Researcher: The target is an EthD domain-containing protein from Dothideomycetes: MPVIYTVLYPKGSVFDADYYANKHMPMALDLLPESLLGYKVYSFPDDAPFAIQCDTEFVSDEAFAGWKDGEVGKKLLEDLKKFSTEAPVIMRRTQLASST

The starting binder is a nanobody: QVQLVESGGGLVQAGGSLRLSCAVSGRTFNIRAVGWFRQAPGKEREFVATISFTTDVTLYADSVKGRFTISRDTAKNMVFLQMNSLKIEDTALYYCAVQLRYRPGGLLRPEGYDYWGQGTQVTVSS

A model of the two together, with the target as the first chain:
């Protein structure tokens, strides 16, 4: 069953949102063709504690865990330096309720 | 509408090399990826290699990794498949195909591609 991992980047002195949205995440999608199903990137007002939220949809928890230790994980971690001075917080989320 | 024309196929001895070309024309400004697929007699069409026009990421089938290289010339809307160390098992009709929009897992599967060429035959002899 597909799962959502929410990625939050804390507000730092420098975050390149255009690079993240237009280069980093498209690269992640292309490098993970069988595991990453899609993503949505959100920005926040200047006074928020976070700069960016990205909701990533993976085919499974195992698919999420599996990429970090390989070549793809190393490439994406190295690419982080191009857009953020801060490491992200990543949380798997479970929907507890919905009005729809 | 997008049209694709493959060229460069032929007969080659095992261990040899060929370079396939795919010329892409028509409404080409929104191409997301171009891939190469192949079909041997009696078999299903199978993934060979693909290149993303968004990121230049390349992906290869395990059976061709290290031997085949996909590349593109953005100025000419050309995609190439350099095939080295050819094996008898590489004998097939080779197709290029274009993906216009993302589909999960679609880069690796024929169903992820919108327009197809007519194919070019590669025959590897012993």

How does it sit?

Modeller: The structures and binding changes here all come from computation, not measurement. Numbering runs sequentially along each chain, not by an antibody scheme. The binder covers a helical stretch of the target, P26 to L31, and the loop and strand beyond it. CDR1's R32 forms a salt bridge with target D30, which also takes hydrogen bonds from CDR2's S52 and T55. Binder T55, V57 and L59 line the surface from target P26 to P33, while CDR3 reaches target L29, P33, E34, L36 and L37.

Researcher: Take S52A+P104T. S52 hydrogen-bonds to target D30, and P104 in CDR3 rests on target L37.

Modeller: It underperforms the starting design in silico and has no reliable pose. Losing the serine hydroxyl or the proline's rigidity could be responsible.

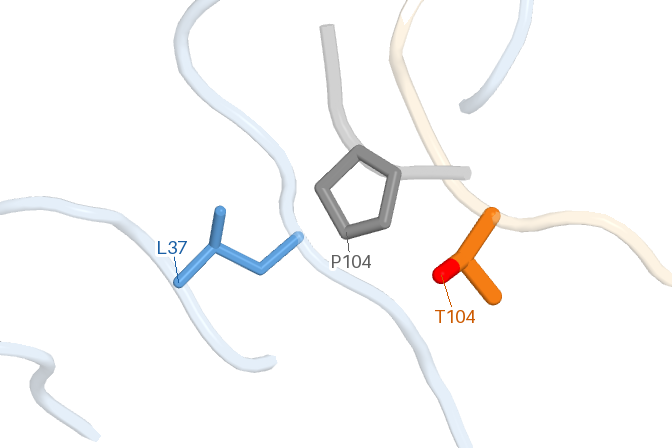
P104T near target L37, overlaid on the earlier pose, with the old side chain gray, the new one orange and target residues blue. These views use one predicted model apiece and draw its polar contacts as dashes; the text follows the consensus of the predictions, so the two can differ.

Researcher: And Y102R+L108K in CDR3? Y102 lies against target L29 and hydrogen-bonds to the L36 backbone; L108 touches target P33 and E34.

Modeller: Predicted binding is weaker, and the placement is uncertain. Charged side chains may be poor substitutes at these largely nonpolar contacts.

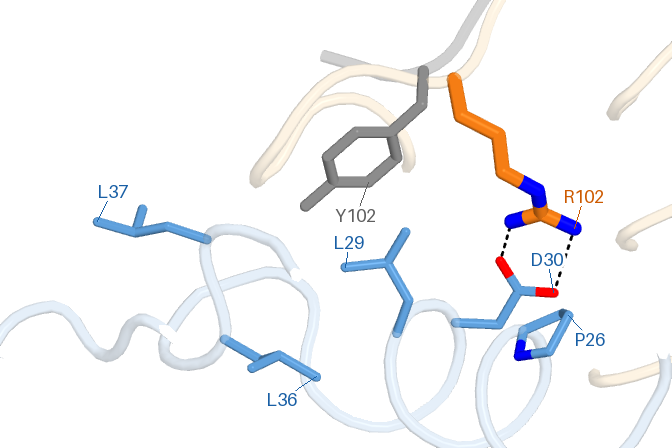
Y102R with target L29, D30, L36 and L37.

Researcher: What about T54R+P110V? T54 in CDR2 grazes target P26 and D30, while P110 in CDR3 has no lasting contact.

Modeller: This is expected to enhance affinity greatly, and it becomes the incumbent. The contacts don't explain it: R54 only brushes P26, V110 stays off the target, and both R32's salt bridge and Y102's bond to L36 disappear. Neither edit can be credited alone.

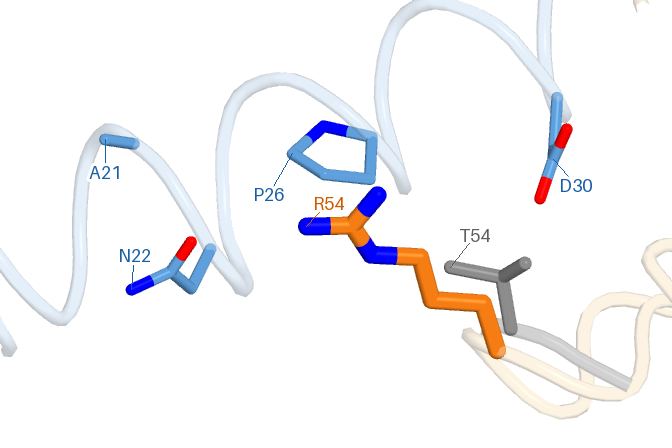
T54R with target A21, N22, P26 and D30.

Researcher: Then R54I+Y102R? R54 skims target P26, and Y102, still on target L29, now hydrogen-bonds to the L37 backbone.

Modeller: The predicted effect is strongly negative. I54 hardly reaches D30. R102 keeps against L29, bonds to its backbone and forms a salt bridge with D30, but binder L107 loses its contact with D30. The new charge pair apparently cannot repay what the two edits remove.

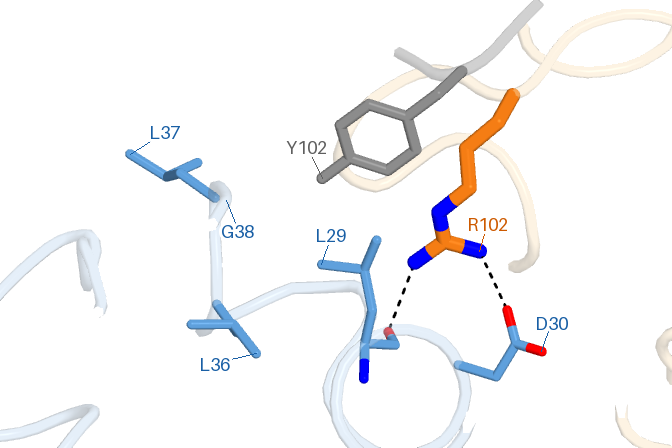
Y102R with target L29, D30 and L36 to G38.

Researcher: How does R54K+V57L fare? Besides R54's light touch on target P26, V57 sits against target D30 and L31.

Modeller: It underperforms the incumbent badly in silico, with no trustworthy pose. Both edits look conservative, but leucine may need more room than position 57 offers.

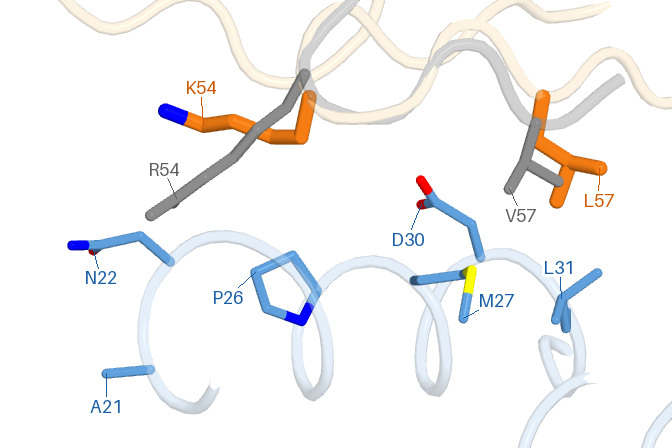
V57L and R54K with target P26, M27, D30 and L31.

Researcher: Consider R54I+Y102P, replacing the arginine by target P26 and the tyrosine on target L29 and L37.

Modeller: Predicted binding is much weaker, and no dependable pose emerges. Proline lacks the ring's reach and hydroxyl and may bend CDR3, though I54 could contribute.

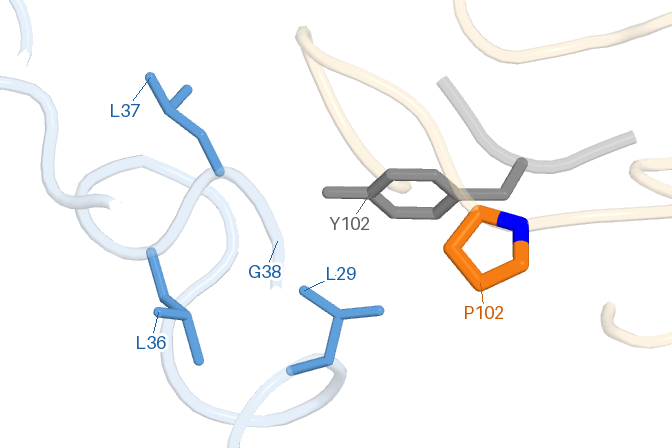
Y102P with target L29 and L36 to G38.

Researcher: What does V57F do alone, where valine meets target D30 and L31?

Modeller: It is expected to reduce affinity sharply. The binder has no convincing placement, which suggests that a phenyl ring is too large this close to the helix.

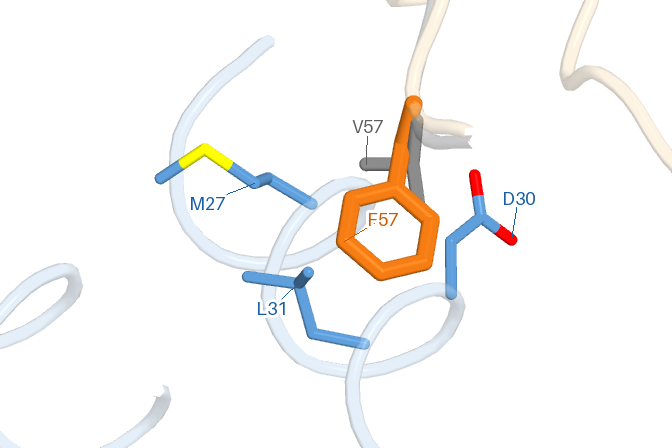
V57F overlaid on the earlier pose, with target M27, D30 and L31.

Researcher: And G105R in CDR3? The glycine makes a backbone-to-backbone hydrogen bond with target P33.

Modeller: It outperforms the incumbent in silico and is carried forward. R105 lies along target E34 and L37 and forms a salt bridge with E34. Binder L107 gains contact with P33, and R109's bridge to E34 returns. Arginine probably suits the spot because its long stem covers nonpolar surface while its tip meets an acid.

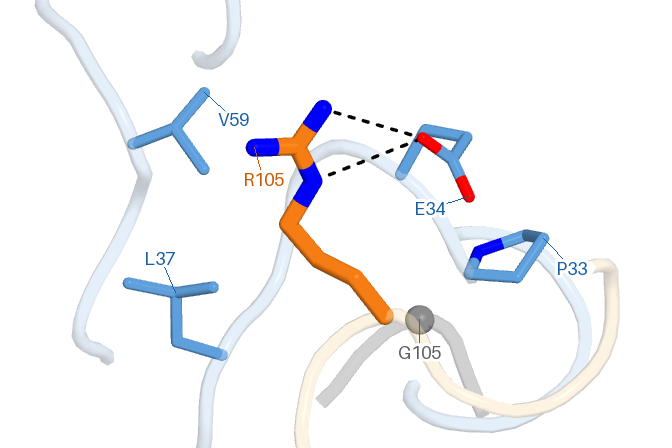
G105R with target P33, E34, L37 and V59.

Researcher: Next is L59R+R109N. L59 rests on target P33, and R109 pairs with target E34.

Modeller: The predicted effect is large and negative. R59 keeps the P33 contact and hydrogen-bonds to the target's L31 backbone, but N109 holds nothing steadily. The missing salt bridge is a plausible cause, though R59 may share the blame.

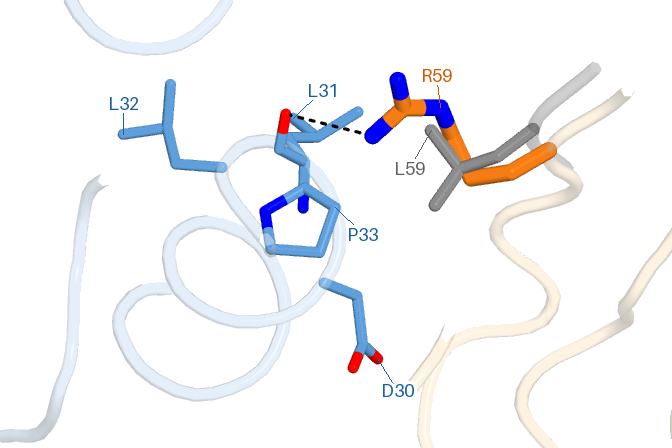
L59R with target D30 to P33.

Researcher: What of Y102F+L107E? Y102 has its L29 contact and L37 backbone bond on the target, and L107 covers target D30 and P33.

Modeller: Predicted binding is far weaker. F102 touches L29 and L37 but cannot make the hydrogen bond. E107 stays on P33 while bringing its negative charge close to D30, so repulsion probably adds to the cost.

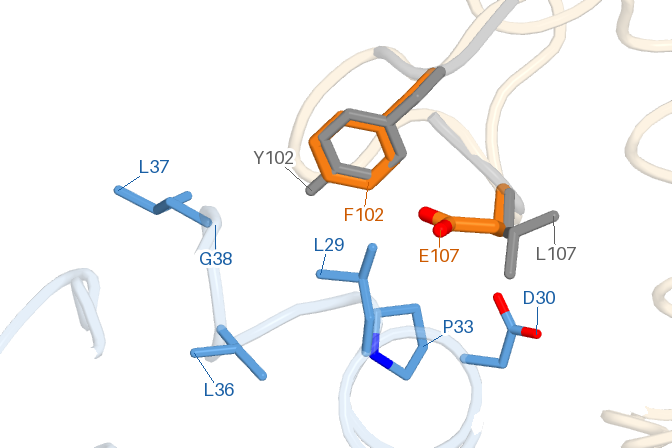
Y102F and L107E with target L29, D30, P33 and L37.

Researcher: And Y102D alone, at that same site by target L29 and L37?

Modeller: It underperforms in silico by a wide margin. D102 finds no stable contact and the binder shifts. R32 regains its bridge to D30, but P104 moves from L37 to L29, and R105 no longer lies along E34 and L37. The tyrosine seems to hold CDR3 in position.

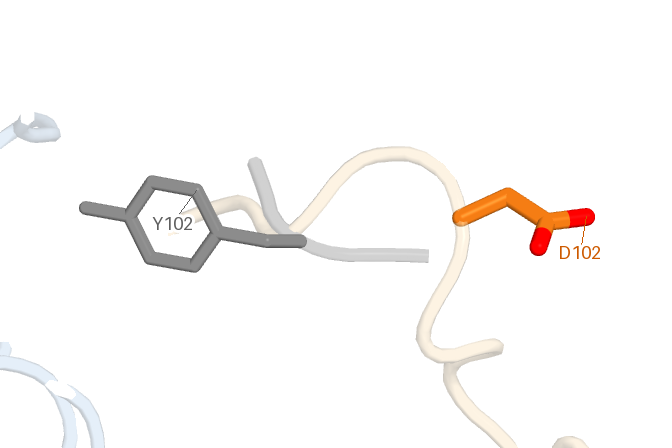
Y102D, with the earlier binder overlaid on the new pose.

Researcher: How about Y102W+L107V? Again, Y102 meets target L29 and L37, and L107 meets target D30 and P33.

Modeller: This is expected to reduce affinity. W102 touches both leucines without the backbone bond, and the shorter V107 reaches only P33. Contacts gained elsewhere, including binder T55 on D30, apparently do not compensate.

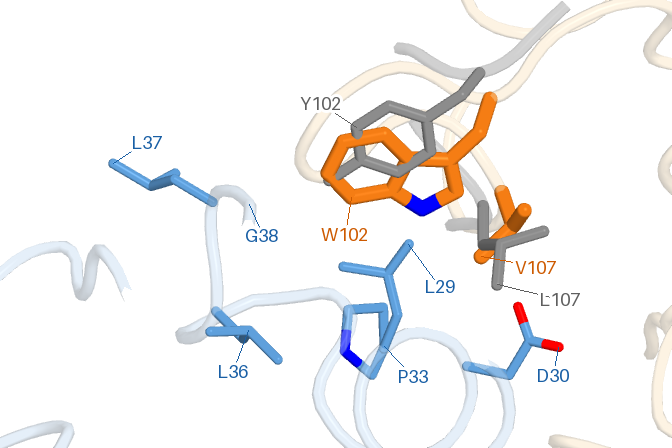
Y102W and L107V with target L29, D30, P33 and L37.

Researcher: Then P104A+R105N? Both old residues lie on target L37, and R105 also pairs with target E34.

Modeller: Predicted binding is considerably weaker. A104 scarcely reaches L37, N105 touches P33 instead, and neither position 105 nor R109 now bridges to E34. The shorter side chains probably loosen this whole edge of the interface.

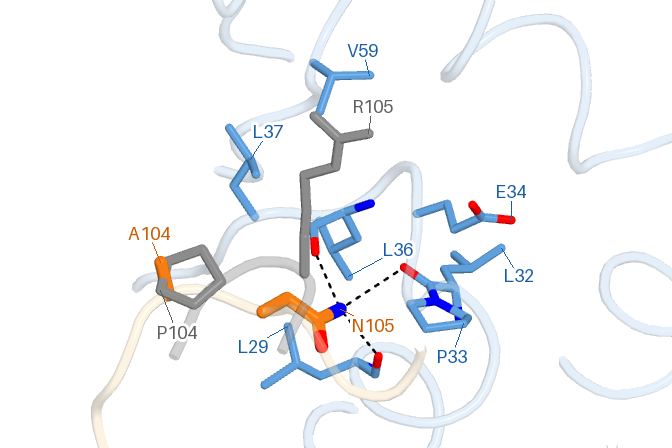
R105N and P104A with target P33, E34 and L37.

Researcher: Take S52K+R109Y. S52 touches and hydrogen-bonds to target D30; R109 has its salt bridge with target E34.

Modeller: The predicted effect is heavily negative, and the pose is unresolved. Lysine complements D30 in charge but may not fit in a serine's space, and tyrosine cannot form a salt bridge.

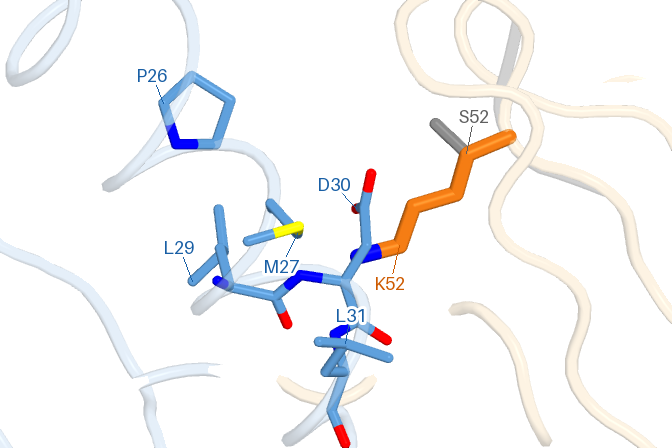
S52K overlaid on the earlier pose, with target P26, M27 and L29 to L31.

Researcher: What about E111G, at a CDR3 residue with no steady hold on the target?

Modeller: Predicted binding is essentially unchanged, so the incumbent stays. G111 is also out of contact. A salt bridge that R54 makes with target D30 in the incumbent disappears, suggesting it contributes little.

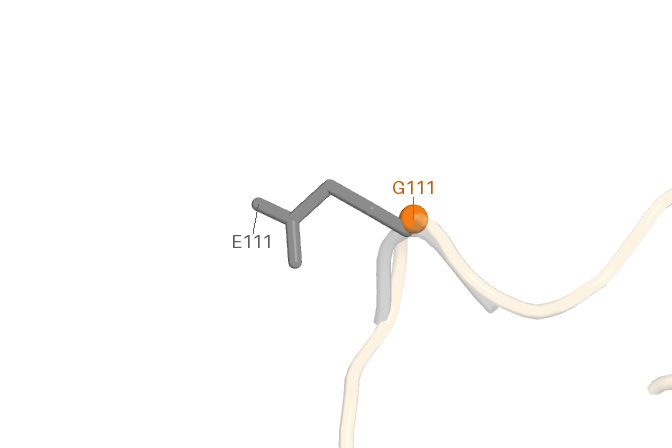
E111G, with no target residue near enough to draw.

Researcher: And S52H+R109Y, at the serine on target D30 and the arginine on target E34?

Modeller: It is expected to reduce affinity substantially, with no credible pose. Histidine may crowd D30, but since R109Y accompanies both this edit and S52K, the tyrosine could explain both results.

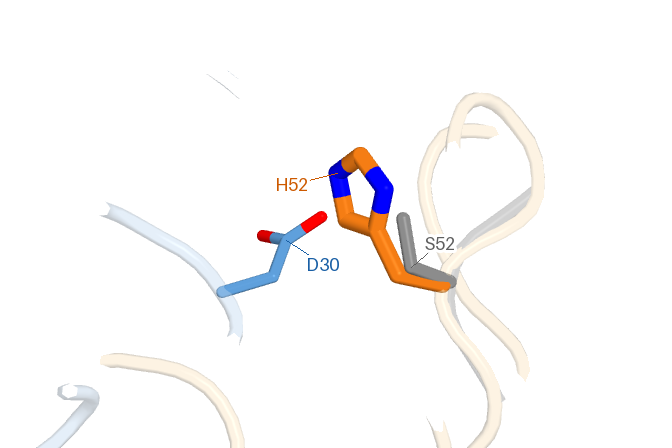
S52H overlaid on the earlier pose, with target D30.

Researcher: Consider T55K+V57W. T55 rests on target P26 and M27 and hydrogen-bonds to D30, while V57 meets target D30 and L31.

Modeller: It falls far short, underperforming in silico without a settled pose. As with leucine and phenylalanine, extra bulk at 57 is a likely problem, and lysine also removes the hydroxyl at 55.

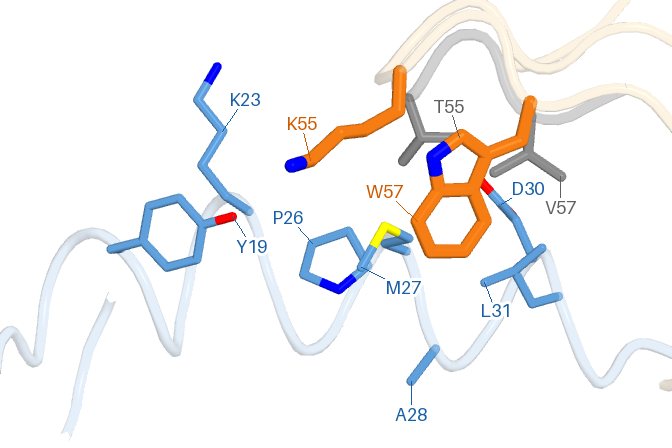
T55K and V57W overlaid on the earlier pose, with target P26, M27, D30 and L31.

Researcher: How does R32Y+T55S fare? R32 currently has no consistent contact, and T55 spans target P26, M27 and D30.

Modeller: Predicted binding is stronger, and this becomes the incumbent. Y32 lies against D30 and hydrogen-bonds to it. S55 keeps its D30 bond and P26 contact, while V57 takes over M27 and Y102 settles against L37. R54 trades its salt bridge for firmer contact with P26, and L108 leaves E34. An added hydroxyl at D30 and a closer fit could both contribute.

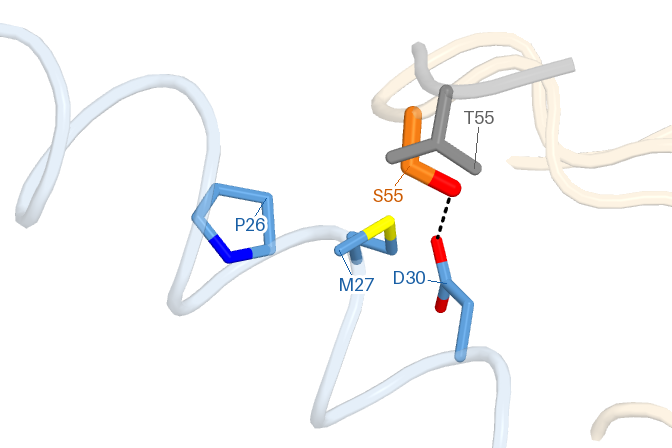
T55S with target P26, M27 and D30.

Researcher: And R54Y+L59D? R54 rests on target P26, and L59 on target P33.

Modeller: The predicted effect is severely negative, and the placement is unreliable. Aspartate would put an acid on nonpolar P33, between acidic D30 and E34, though Y54 may also interfere.

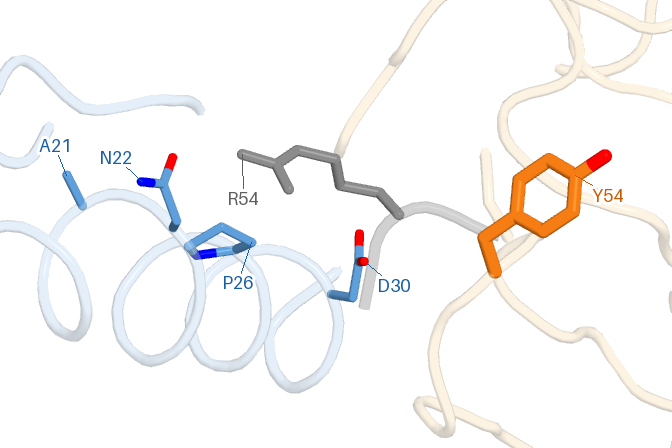
R54Y overlaid on the earlier pose, with target A21, N22, P26 and D30.

Researcher: Which design is best overall?

Modeller: The one carrying R32Y+T54R+T55S+G105R+P110V. Its predicted binding is much stronger than the start's, and its modelled interface is confident.

Its sequence is: QVQLVESGGGLVQAGGSLRLSCAVSGRTFNIYAVGWFRQAPGKEREFVATISFRSDVTLYADSVKGRFTISRDTAKNMVFLQMNSLKIEDTALYYCAVQLRYRPRGLLRVEGYDYWGQGTQVTVSS

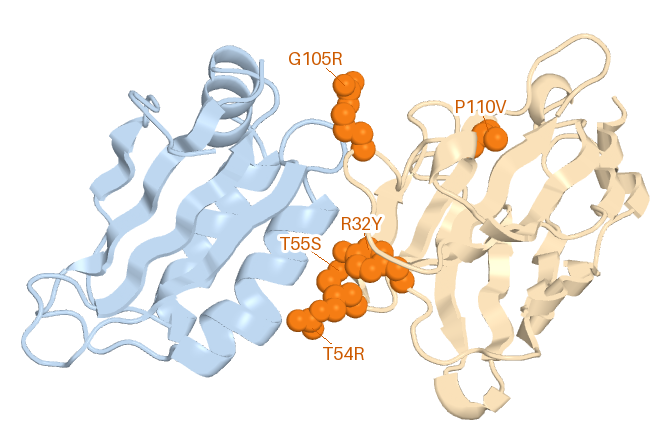
The whole complex, with the target pale blue, the binder pale orange and side chains changed from the start as orange spheres.

Researcher: So what does this target want from a binder?

Modeller: The predictions favor surrounding target D30 with hydroxyls, from binder Y32, S52 and S55, and keeping valine at 57 against the helix. Target E34 suits arginines at 105 and 109, with R105 the only gain traced to a single edit. Target P33 takes leucines at 59, 107 and 108. Target L37 suits proline at 104 and tyrosine at 102, whose ring also covers L29 and whose hydroxyl likely supplies the backbone bond. R54 and V110 are favored as a pair, for unclear reasons.

The predictions argue against bulk at 57, replacing Y102, and acids near D30 or P33. Larger residues at 52 and loss of R109 also look unfavorable, though the evidence comes only from paired edits. An extra salt bridge is no guarantee of stronger predicted binding when it displaces a well-fitting side chain.